The target was an Asp23/Gls24 family envelope stress response protein from Lachnospiraceae, possibly a single domain of it.

Target sequence: MAENTFTVEEGVTVTDEVMAAIAGLAASDVEGISYIGNGLTRENISHAGASKLSKGIHIIREEDGSITVRLAVVLKYGYEVPKVCHEIQEKVKTNVTNMTGIQVKEVDIRIASVEVNSTGEQA

Starting antibody Fv, numbered sequentially along each chain: VH: EVQLLESGGGLVQPGGSLRLSCAASGFTFSDYRMSWVRQAPGKGLEWVSAISGDGGSTYYADSVKGRFTISRDNSKNTLYLQMNSLRAEDTAVYYCAKGTKNFGFPLFWGQGTLVTVSS VL: DIVMTQSPDSLAVSLGERATINCKSSQSVYSSSKGISLLAWYQQKPGQPPKLLIYWTFARASGVPDRFSGSGSGTDFTLTISSLQAEDVAVYYCQQYGSNPVTFGQGTKVEIK

A model of the two together, with the target as the first chain:
């Protein structure tokens, strides 16, 4: 079955796998993210296959040629959740469009968990 | 389809000059950064020069700076490399390469033209 | 200048087997503004110009078979051919484009064993 691709410019196409990796790298750059899905981090996303990427990052094609990105994230303790989520949404929209030219209609974030504070005696 | 055809190579004595041309077709030439990359016989690839789509910015490797001049004529869809004060170490196949609009790497390459600098 | 060092210099692999080529950069080619390492791989067959295989460390160029994959981070990068075919006999180059001047590795020759 043919893989889904986006034509970025003549001679350059991007698969859903590459699009998911770009979105994941952008999200992972935001302070307050621990990891995406089942352990995707900035350091390992380029090694991840489609199976592992799809557990935390889903690319939805819109009729007008834009995309919606759905992210499942685990956040670090001690960050303001709405602020972190807003930063993730803006970073993903900006980076995906800057690198590919594809418009991002929406970035939907599901917070799978927030890490607990393991050093509670720190003031 | 993208096509790039280099010409102007040949045999020249040290200190001489050559002008390379690259005829481009199959894309909107003025939209793209263009580059020259060379390969000495039996050796690897070496970037030489690049020019922006509108011709406003040019870049050179230190090994050729001051001796080579990149230019383009967007009305003729042609890239040029003027090579002066040629040296034996400039002997190579010279490739014309089309970049991308938005990224920074050579995407399509021509067939190359051989420049031999020898007494 | 960023020095790109490939290993091995040559590689003989049986048809249908995995070929692995490593590339190390003398300093990071990661772009913080783009969130990605700016590294490309090229294939050059005898008598032909180079052909782009991989950009952005892992993205396959148009028309490149899925047996080619790229990975890596920091200063260590890998091109993998999962099942070597006869037409894959070539010299492979890595290239950084994160810092001027852009620089290429010395090349890795891949042959059928």
């Amino acid at each position: 079955m043919a893989e889904n691709t986006f034509t970025v410019e003549e001679g350059v196409t991007v698969t859903d796998e590459v699009m998911a990796a770009i979105a994941g790298l952008a999200a992972s750059d935001v302070e307050g993210i621990s990891y995406i899905g089942n352990g995707l981090t900035r350091e390992n996303i380029s090694h991840a296959g489609a199976s592992k990427l799809s557990k935390g990052i889903h690319i939805i094609r819109e009729e007008d040629g834009s995309i919606t990105v759905r992210l499942a994230v685990v956040l670090k303790y001690g960050y303001e959740v709405p602020k972190v989520c807003h930063e993730i949404q803006e970073k993903v929209k900006t980076n995906v469009t800057n690198m590919t030219g594809i418009q991002v209609k929406e970035v939907d974030i599901r917070i799978a968990s927030v890490e607990v504070n393991s050093t509670g005696e720190q003031a | 389809e993208v096509q790039l055809l280099e010409s102007g190579g040949g045999l020249v004595q040290p200190g001489g000059s050559l002008r390379l041309s690259c005829a481009a077709s199959g894309f909107t030439f003025s939209d793209y950064r263009m580059s020259w990359v060379r390969q000495a016989p039996g050796k690897g690839l070496e970037w030489v020069s690049a020019i922006s789509g509108d011709g406003g910015s040019t870049y050179y490797a230190d090994s050729v700076k001051g001796r080579f001049t990149i230019s383009r004529d967007n009305s003729k869809n042609t890239l040029y490399l003027q090579m002066n004060s040629l040296r034996a170490e400039d002997t190579a196949v010279y490739y014309c390469a089309k970049g991308t609009k938005n990224f920074g790497f050579p995407l399509f390459w021509g067939q190359g033209t051989l420049v031999t600098v020898s007494s | 200048d960023i020095v790109m060092t490939q290993s091995p210099d040559s590689l003989a692999v049986s048809l249908g087997e995995r070929a692995t080529i490593n590339c190390k950069s003398s300093q990071s080619v990661y772009s913080s503004s783009k969130g990605i390492s700016l590294l490309a791989w090229y294939q050059q067959k005898p008598g032909q110009p180079p052909k782009l295989l991989i950009y952005w460390t892992f993205a396959r160029a148009s028309g490149v078979p899925d047996r080619f994959s790229g990975s890596g981070s920091g200063t260590d990068f890998t091109l993998t051919i999962s099942s070597l075919q006869a037409e894959d006999v070539a010299v492979y180059y890595c290239q950084q484009y994160g810092s001027n001047p852009v620089t290429f590795g010395q090349g890795t020759k891949v042959e059928i064993k």

All structures and binding effects described here were computed, and none was measured.

For the heavy-chain N102->R variant, the interface was predicted to bind better than that of the starting Fv, which had no reliable binding pose. In CDR-H3, R102 formed a backbone hydrogen bond with target E9 and another hydrogen bond to the backbone of target N98. The long arginine may have anchored the loop by linking these two parts of the target. This variant became the parent sequence.

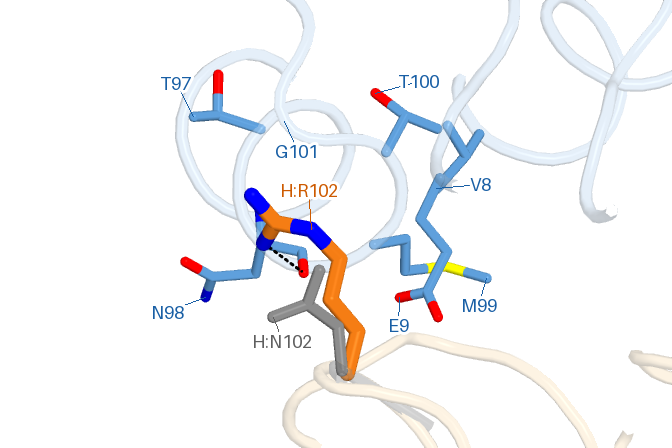
Heavy-chain N102->R near target E9 and N98, with the old side chain in gray, the new one in orange and target residues in blue. These views use one predicted model apiece and draw its polar contacts as dashes; the text follows the consensus of the predictions, so the two can differ.

With light-chain S33->Y, predicted affinity was neither raised nor lowered relative to the parent sequence. The CDR-L1 serine had only grazed target N95 and N98, whereas tyrosine lay against N98 and hydrogen-bonded to it. The added contact brought no evident benefit, and S33 stayed.

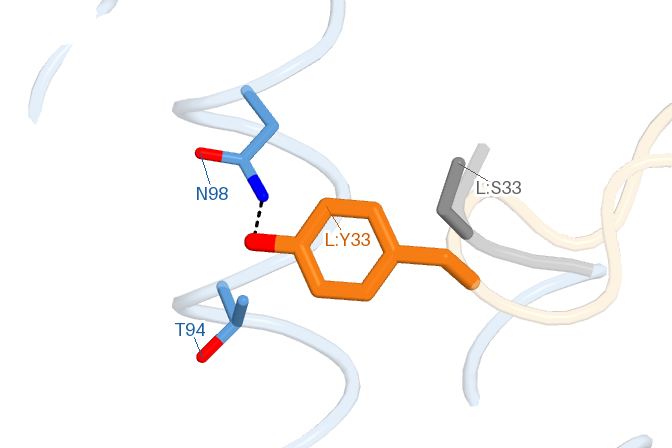
Light-chain S33->Y beside target T94 and N98.

The light-chain F58->R variant was predicted to associate with the target less readily than the parent sequence. In CDR-L2, F58 had rested on target A21, L25 and S46, and with arginine the model could not settle on a pose. A flexible, charged side chain was probably a poor match for this largely nonpolar patch. F58 was kept.

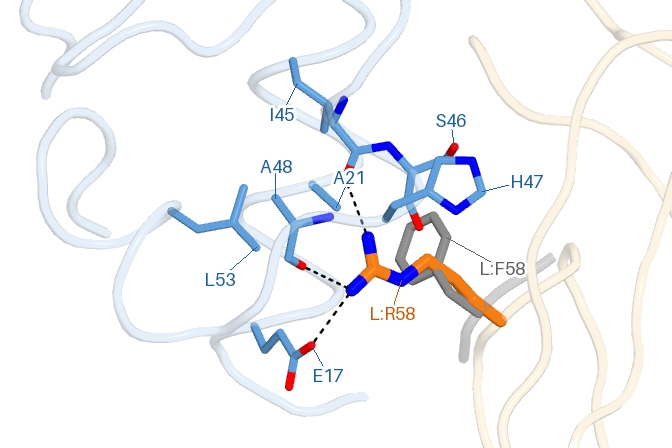
Light-chain F58->R near target E17, A21 and S46.

Heavy-chain T100->H was expected to weaken binding greatly. The CDR-H3 threonine had sat against target E9, and histidine left the complex without a dependable pose. A rigid, polar ring may have fitted badly where a compact, branched side chain had been. The swap was dropped.

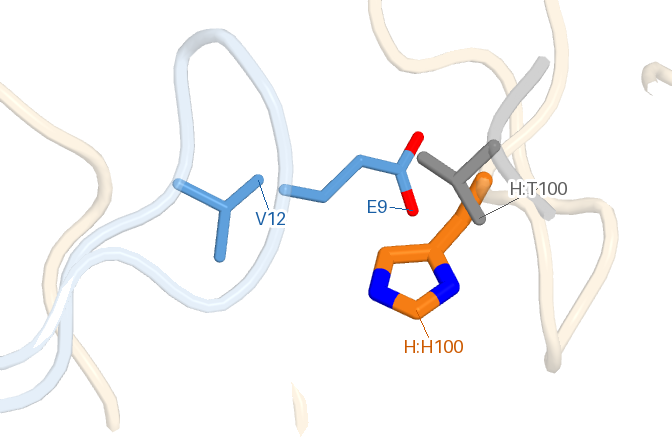
Heavy-chain T100->H beside target E9 and V12.

Modeling suggested that, upon heavy-chain R102->Q, the binder lost affinity. Arginine had made hydrogen bonds to target E9 and N98, while glutamine, like the original asparagine, gave no convincing pose. A neutral amide thus seemed insufficient, perhaps lacking the reach or the positive charge that suits this acidic region. R102 remained.

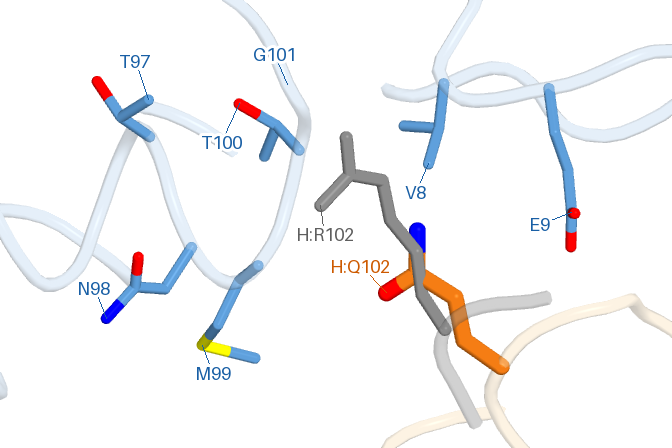
Heavy-chain R102->Q near target V8, E9 and N98.

Carrying heavy-chain L107->S, the modeled complex appeared less stable than that of the parent sequence. L107 in CDR-H3 had leaned on target G11 and V12, and the pose became uncertain with serine. A small, polar side chain presumably could not replace that hydrophobic cover, so leucine was retained.

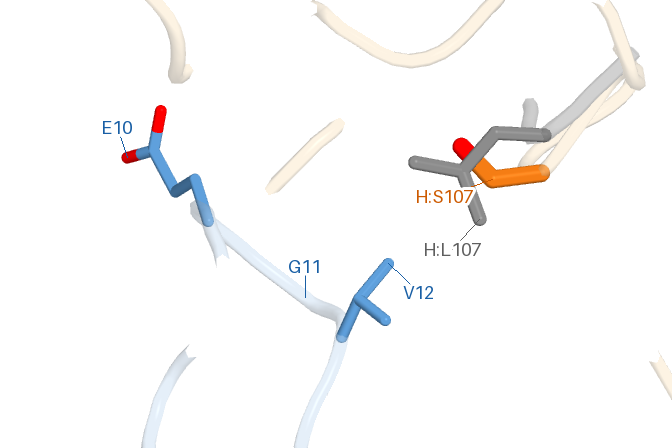
Heavy-chain L107->S next to target G11 and V12.

For the heavy-chain Y32->L variant, predicted binding was about the same. The CDR-H1 tyrosine had only brushed target E9, and leucine made no lasting contact. Little seemed to depend on the ring in this pose, and the parent sequence was unchanged.

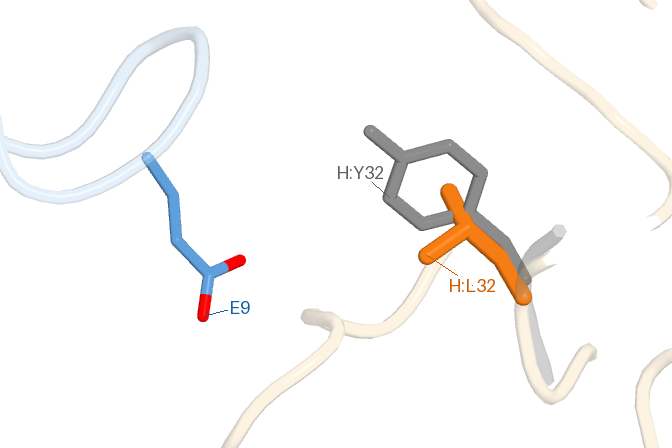
Heavy-chain Y32->L near target E9.

With light-chain Y55->T, computed affinity was lowered. This framework tyrosine had packed against target V12 and hydrogen-bonded to the backbone of T13, and no reliable pose emerged without it. Threonine also has a hydroxyl but was probably too short to reach the target strand. Y55 stayed.

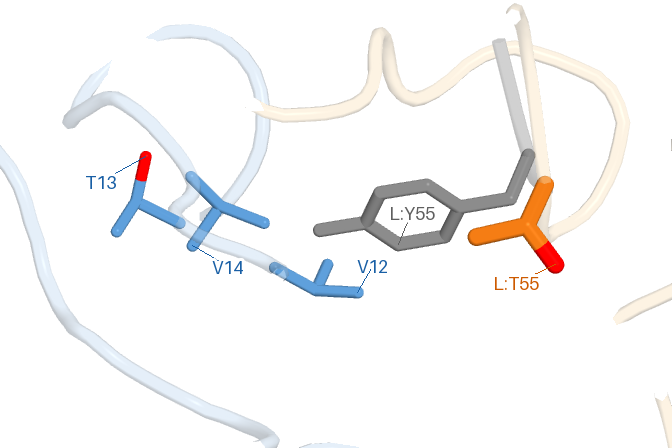
Light-chain Y55->T alongside target V12, T13 and V14.

The light-chain F58->T variant was predicted to associate far less readily than the parent sequence. The phenyl ring had covered target A21, L25 and S46, whereas threonine yielded no settled pose. Since this uncharged replacement also fared badly, the loss of a broad aromatic surface looked more important than charge. The swap was discarded.

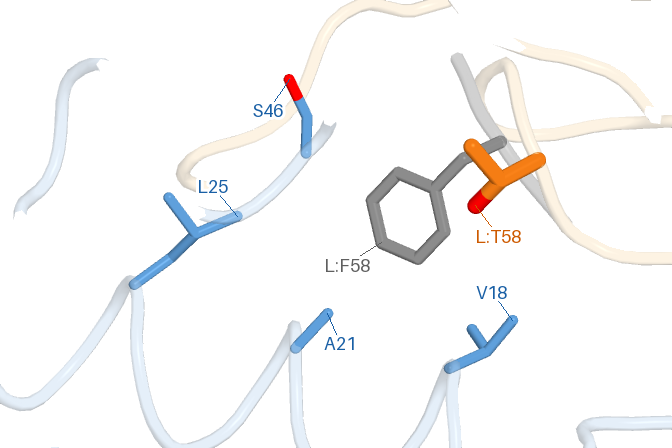
Light-chain F58->T facing target V18, A21, L25 and S46.

Light-chain Y55->D was expected to weaken binding severely. In place of tyrosine's contacts with target V12 and T13, aspartate gave no trustworthy pose. It was short, like threonine, and also put a negative charge by a nonpolar side chain on an acidic stretch of the target, which may explain the larger loss. Y55 was again kept.

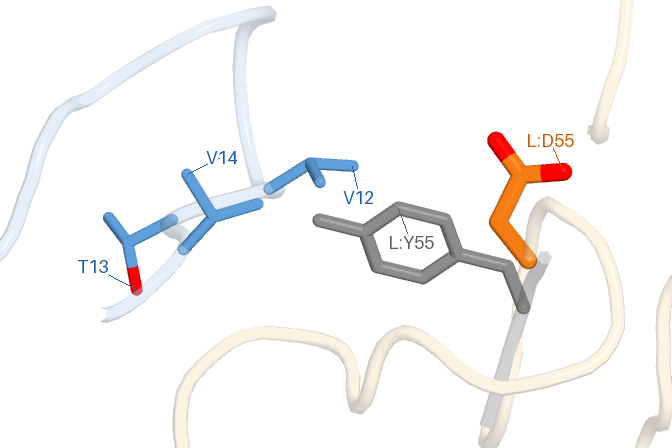
Light-chain Y55->D alongside target V12, T13 and V14.

Modeling suggested that, upon heavy-chain F103->L, the binder gained affinity. In CDR-H3, phenylalanine had contacted target V8 and M99, while leucine lay against V12 instead. Heavy-chain T28 gained two hydrogen bonds to target E10, and heavy-chain R102 came to rest on target T100.

Three packing contacts were lost: heavy-chain T100 with target E9, light-chain I36 with target L25, and light-chain Y55 with target V12. The smaller side chain may have let the heavy chain seat more favorably, making the benefit partly indirect. This variant became the parent sequence.

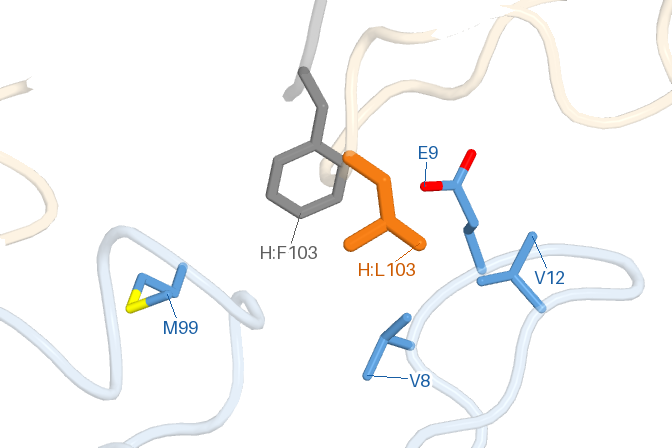
Heavy-chain F103->L among target V8, V12 and M99.

Carrying light-chain Y30->R/W56->M, the modeled complex appeared much less stable than that of the parent sequence. Y30 in CDR-L1 had skimmed target R42, and W56 in CDR-L2 had packed against target V18, I22 and M99. The variant had no dependable pose. Losing the large indole from that hydrophobic cluster was a plausible cause, but the two swaps could not be separated, and neither was kept.

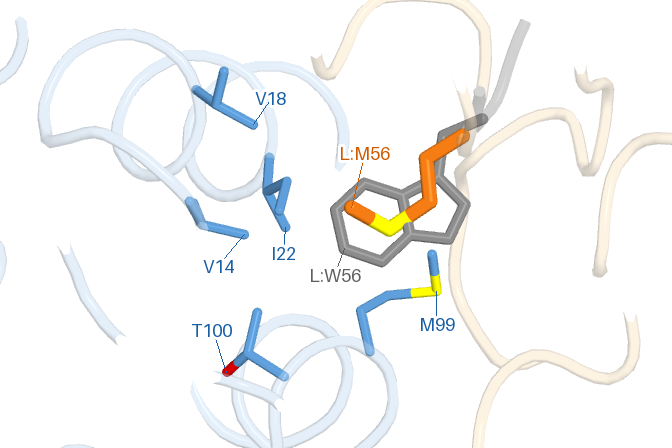
Light-chain W56->M facing target V18, I22 and M99.

For the variant combining heavy-chain G104->N with light-chain Y30->R, the interface was predicted to bind far worse. Neither glycine nor asparagine at this CDR-H3 position held a steady target contact. Light-chain R30 formed a salt bridge with target D29, but also pressed against the like-charged R42, which tyrosine had hardly touched.

Elsewhere, heavy-chain T28 and K101 lost contacts with target E10 and E9, respectively. Heavy-chain R102 and light-chain K34 and I36 gained contacts with target N98, N95 and L25, in that order. Charge repulsion, or strain from replacing a flexible glycine, could have outweighed the gains. Both swaps were dropped.

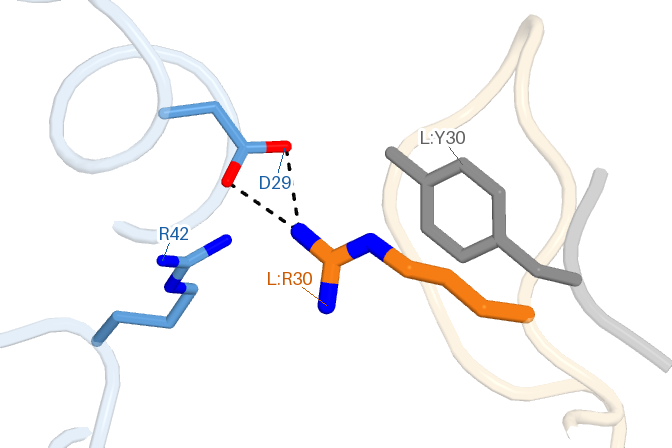
Light-chain Y30->R near target D29 and R42.

With light-chain S33->D, predicted affinity was essentially unchanged. Serine had made only glancing contact with target N98, and aspartate made no persistent contact. Together with the tyrosine result, this suggested a tolerant position at the rim of the interface. S33 stayed.

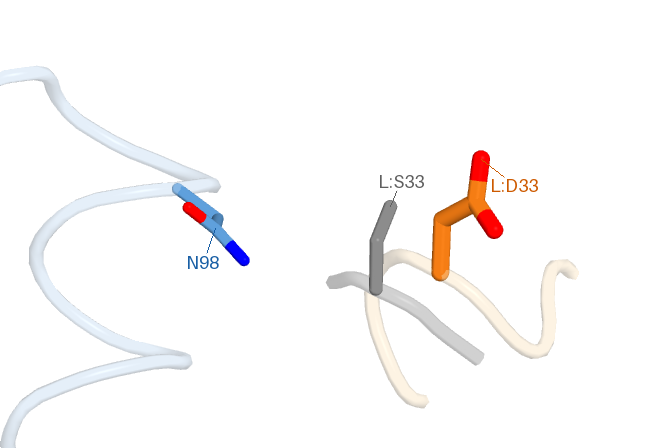
Light-chain S33->D near target N98.

The light-chain F58->L variant was predicted to associate much less readily than the parent sequence. Leucine kept the contacts with target A21 and S46 and added V18, but no longer reached L25. Heavy-chain K101 also lost its packing against target E9. Hydrophobicity alone seemed insufficient, pointing again to the breadth of an aromatic ring, and F58 was retained.

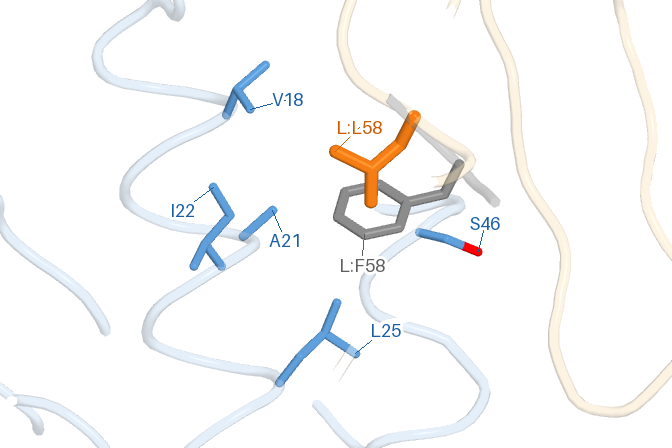
Light-chain F58->L facing target V18, A21, L25 and S46.

Heavy-chain F27->A/light-chain W56->V was expected to weaken binding. F27 in CDR-H1 had rested on target E10, a contact that alanine lost. Valine kept only M99 of the three target residues that W56 had covered, giving up V18 and I22.

In the heavy chain, T28 lost its hydrogen bonds to target E10 and K101 its packing on E9. K98 gained a salt bridge to E10, while T100 and L107 gained packing on E9 and G11, respectively. These gains apparently did not offset the removal of two aromatic side chains, though the share of each swap was unknown. Neither was carried forward.

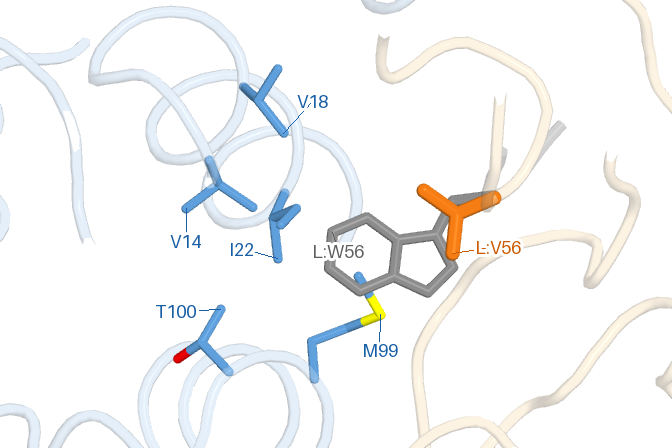
Light-chain W56->V facing target V18, I22 and M99.

Modeling suggested that, upon heavy-chain T100->I/light-chain F58->W, the binder gained affinity. Heavy-chain T100 had by then only grazed target E9 and V12, whereas isoleucine, also branched but nonpolar, packed against V12. Tryptophan kept phenylalanine's contacts with target A21, L25 and S46 and extended them to V18.

Heavy-chain K98 gained a salt bridge with target E9, while heavy-chain K101 and L103 lost their packing on E9 and V12, respectively. Both swaps plausibly improved hydrophobic coverage, but neither was tried alone, so the credit could not be divided. Both were kept.

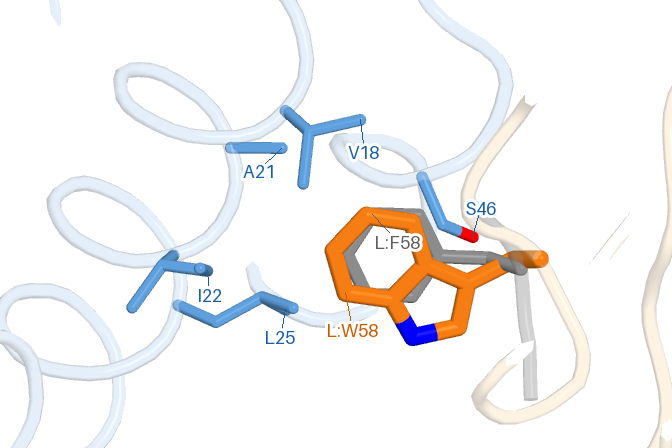
Light-chain F58->W facing target V18, A21, L25 and S46.

That variant was the best overall, carrying heavy-chain T100->I/N102->R/F103->L and light-chain F58->W. It had a confidently modeled interface and was predicted to bind far better than the starting Fv.

Final sequence: VH: EVQLLESGGGLVQPGGSLRLSCAASGFTFSDYRMSWVRQAPGKGLEWVSAISGDGGSTYYADSVKGRFTISRDNSKNTLYLQMNSLRAEDTAVYYCAKGIKRLGFPLFWGQGTLVTVSS VL: DIVMTQSPDSLAVSLGERATINCKSSQSVYSSSKGISLLAWYQQKPGQPPKLLIYWTWARASGVPDRFSGSGSGTDFTLTISSLQAEDVAVYYCQQYGSNPVTFGQGTKVEIK

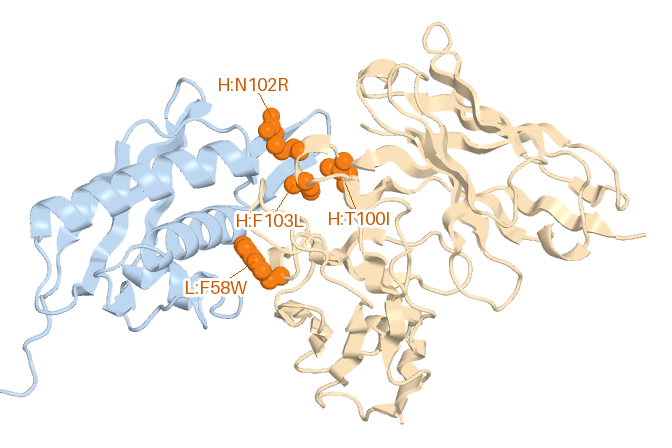
The final complex, with the target in pale blue, the binder in pale orange and the side chains that differ from the start as orange spheres.

Overall, the predictions favored broad aromatic side chains over the target's hydrophobic helical surface: light-chain W56 on V18, I22 and M99, and light-chain W58 on V18, A21, L25 and S46. Along target V8 to V12, they favored arginine at heavy-chain 102, leucine over phenylalanine at 103 and a branched side chain at 100, where isoleucine accompanied the W58 gain. Polar contacts completed the modeled interface, with heavy-chain K98 and the backbones of K101 and R102 engaging target E9, heavy-chain T28 and Y32 engaging E10, and light-chain R60 pairing with E17.

The predictions disfavored nonaromatic residues at light-chain 58, histidine at heavy-chain 100 and neutral amides at heavy-chain 102. Short, polar replacements for light-chain Y55 and heavy-chain L107 also fared badly, although neither residue was among the final design's main contacts. Variants that replaced light-chain W56 or put light-chain R30 beside target R42 lost predicted affinity, but always with a second swap present. The swaps tried at light-chain 33 and heavy-chain 32 made little difference.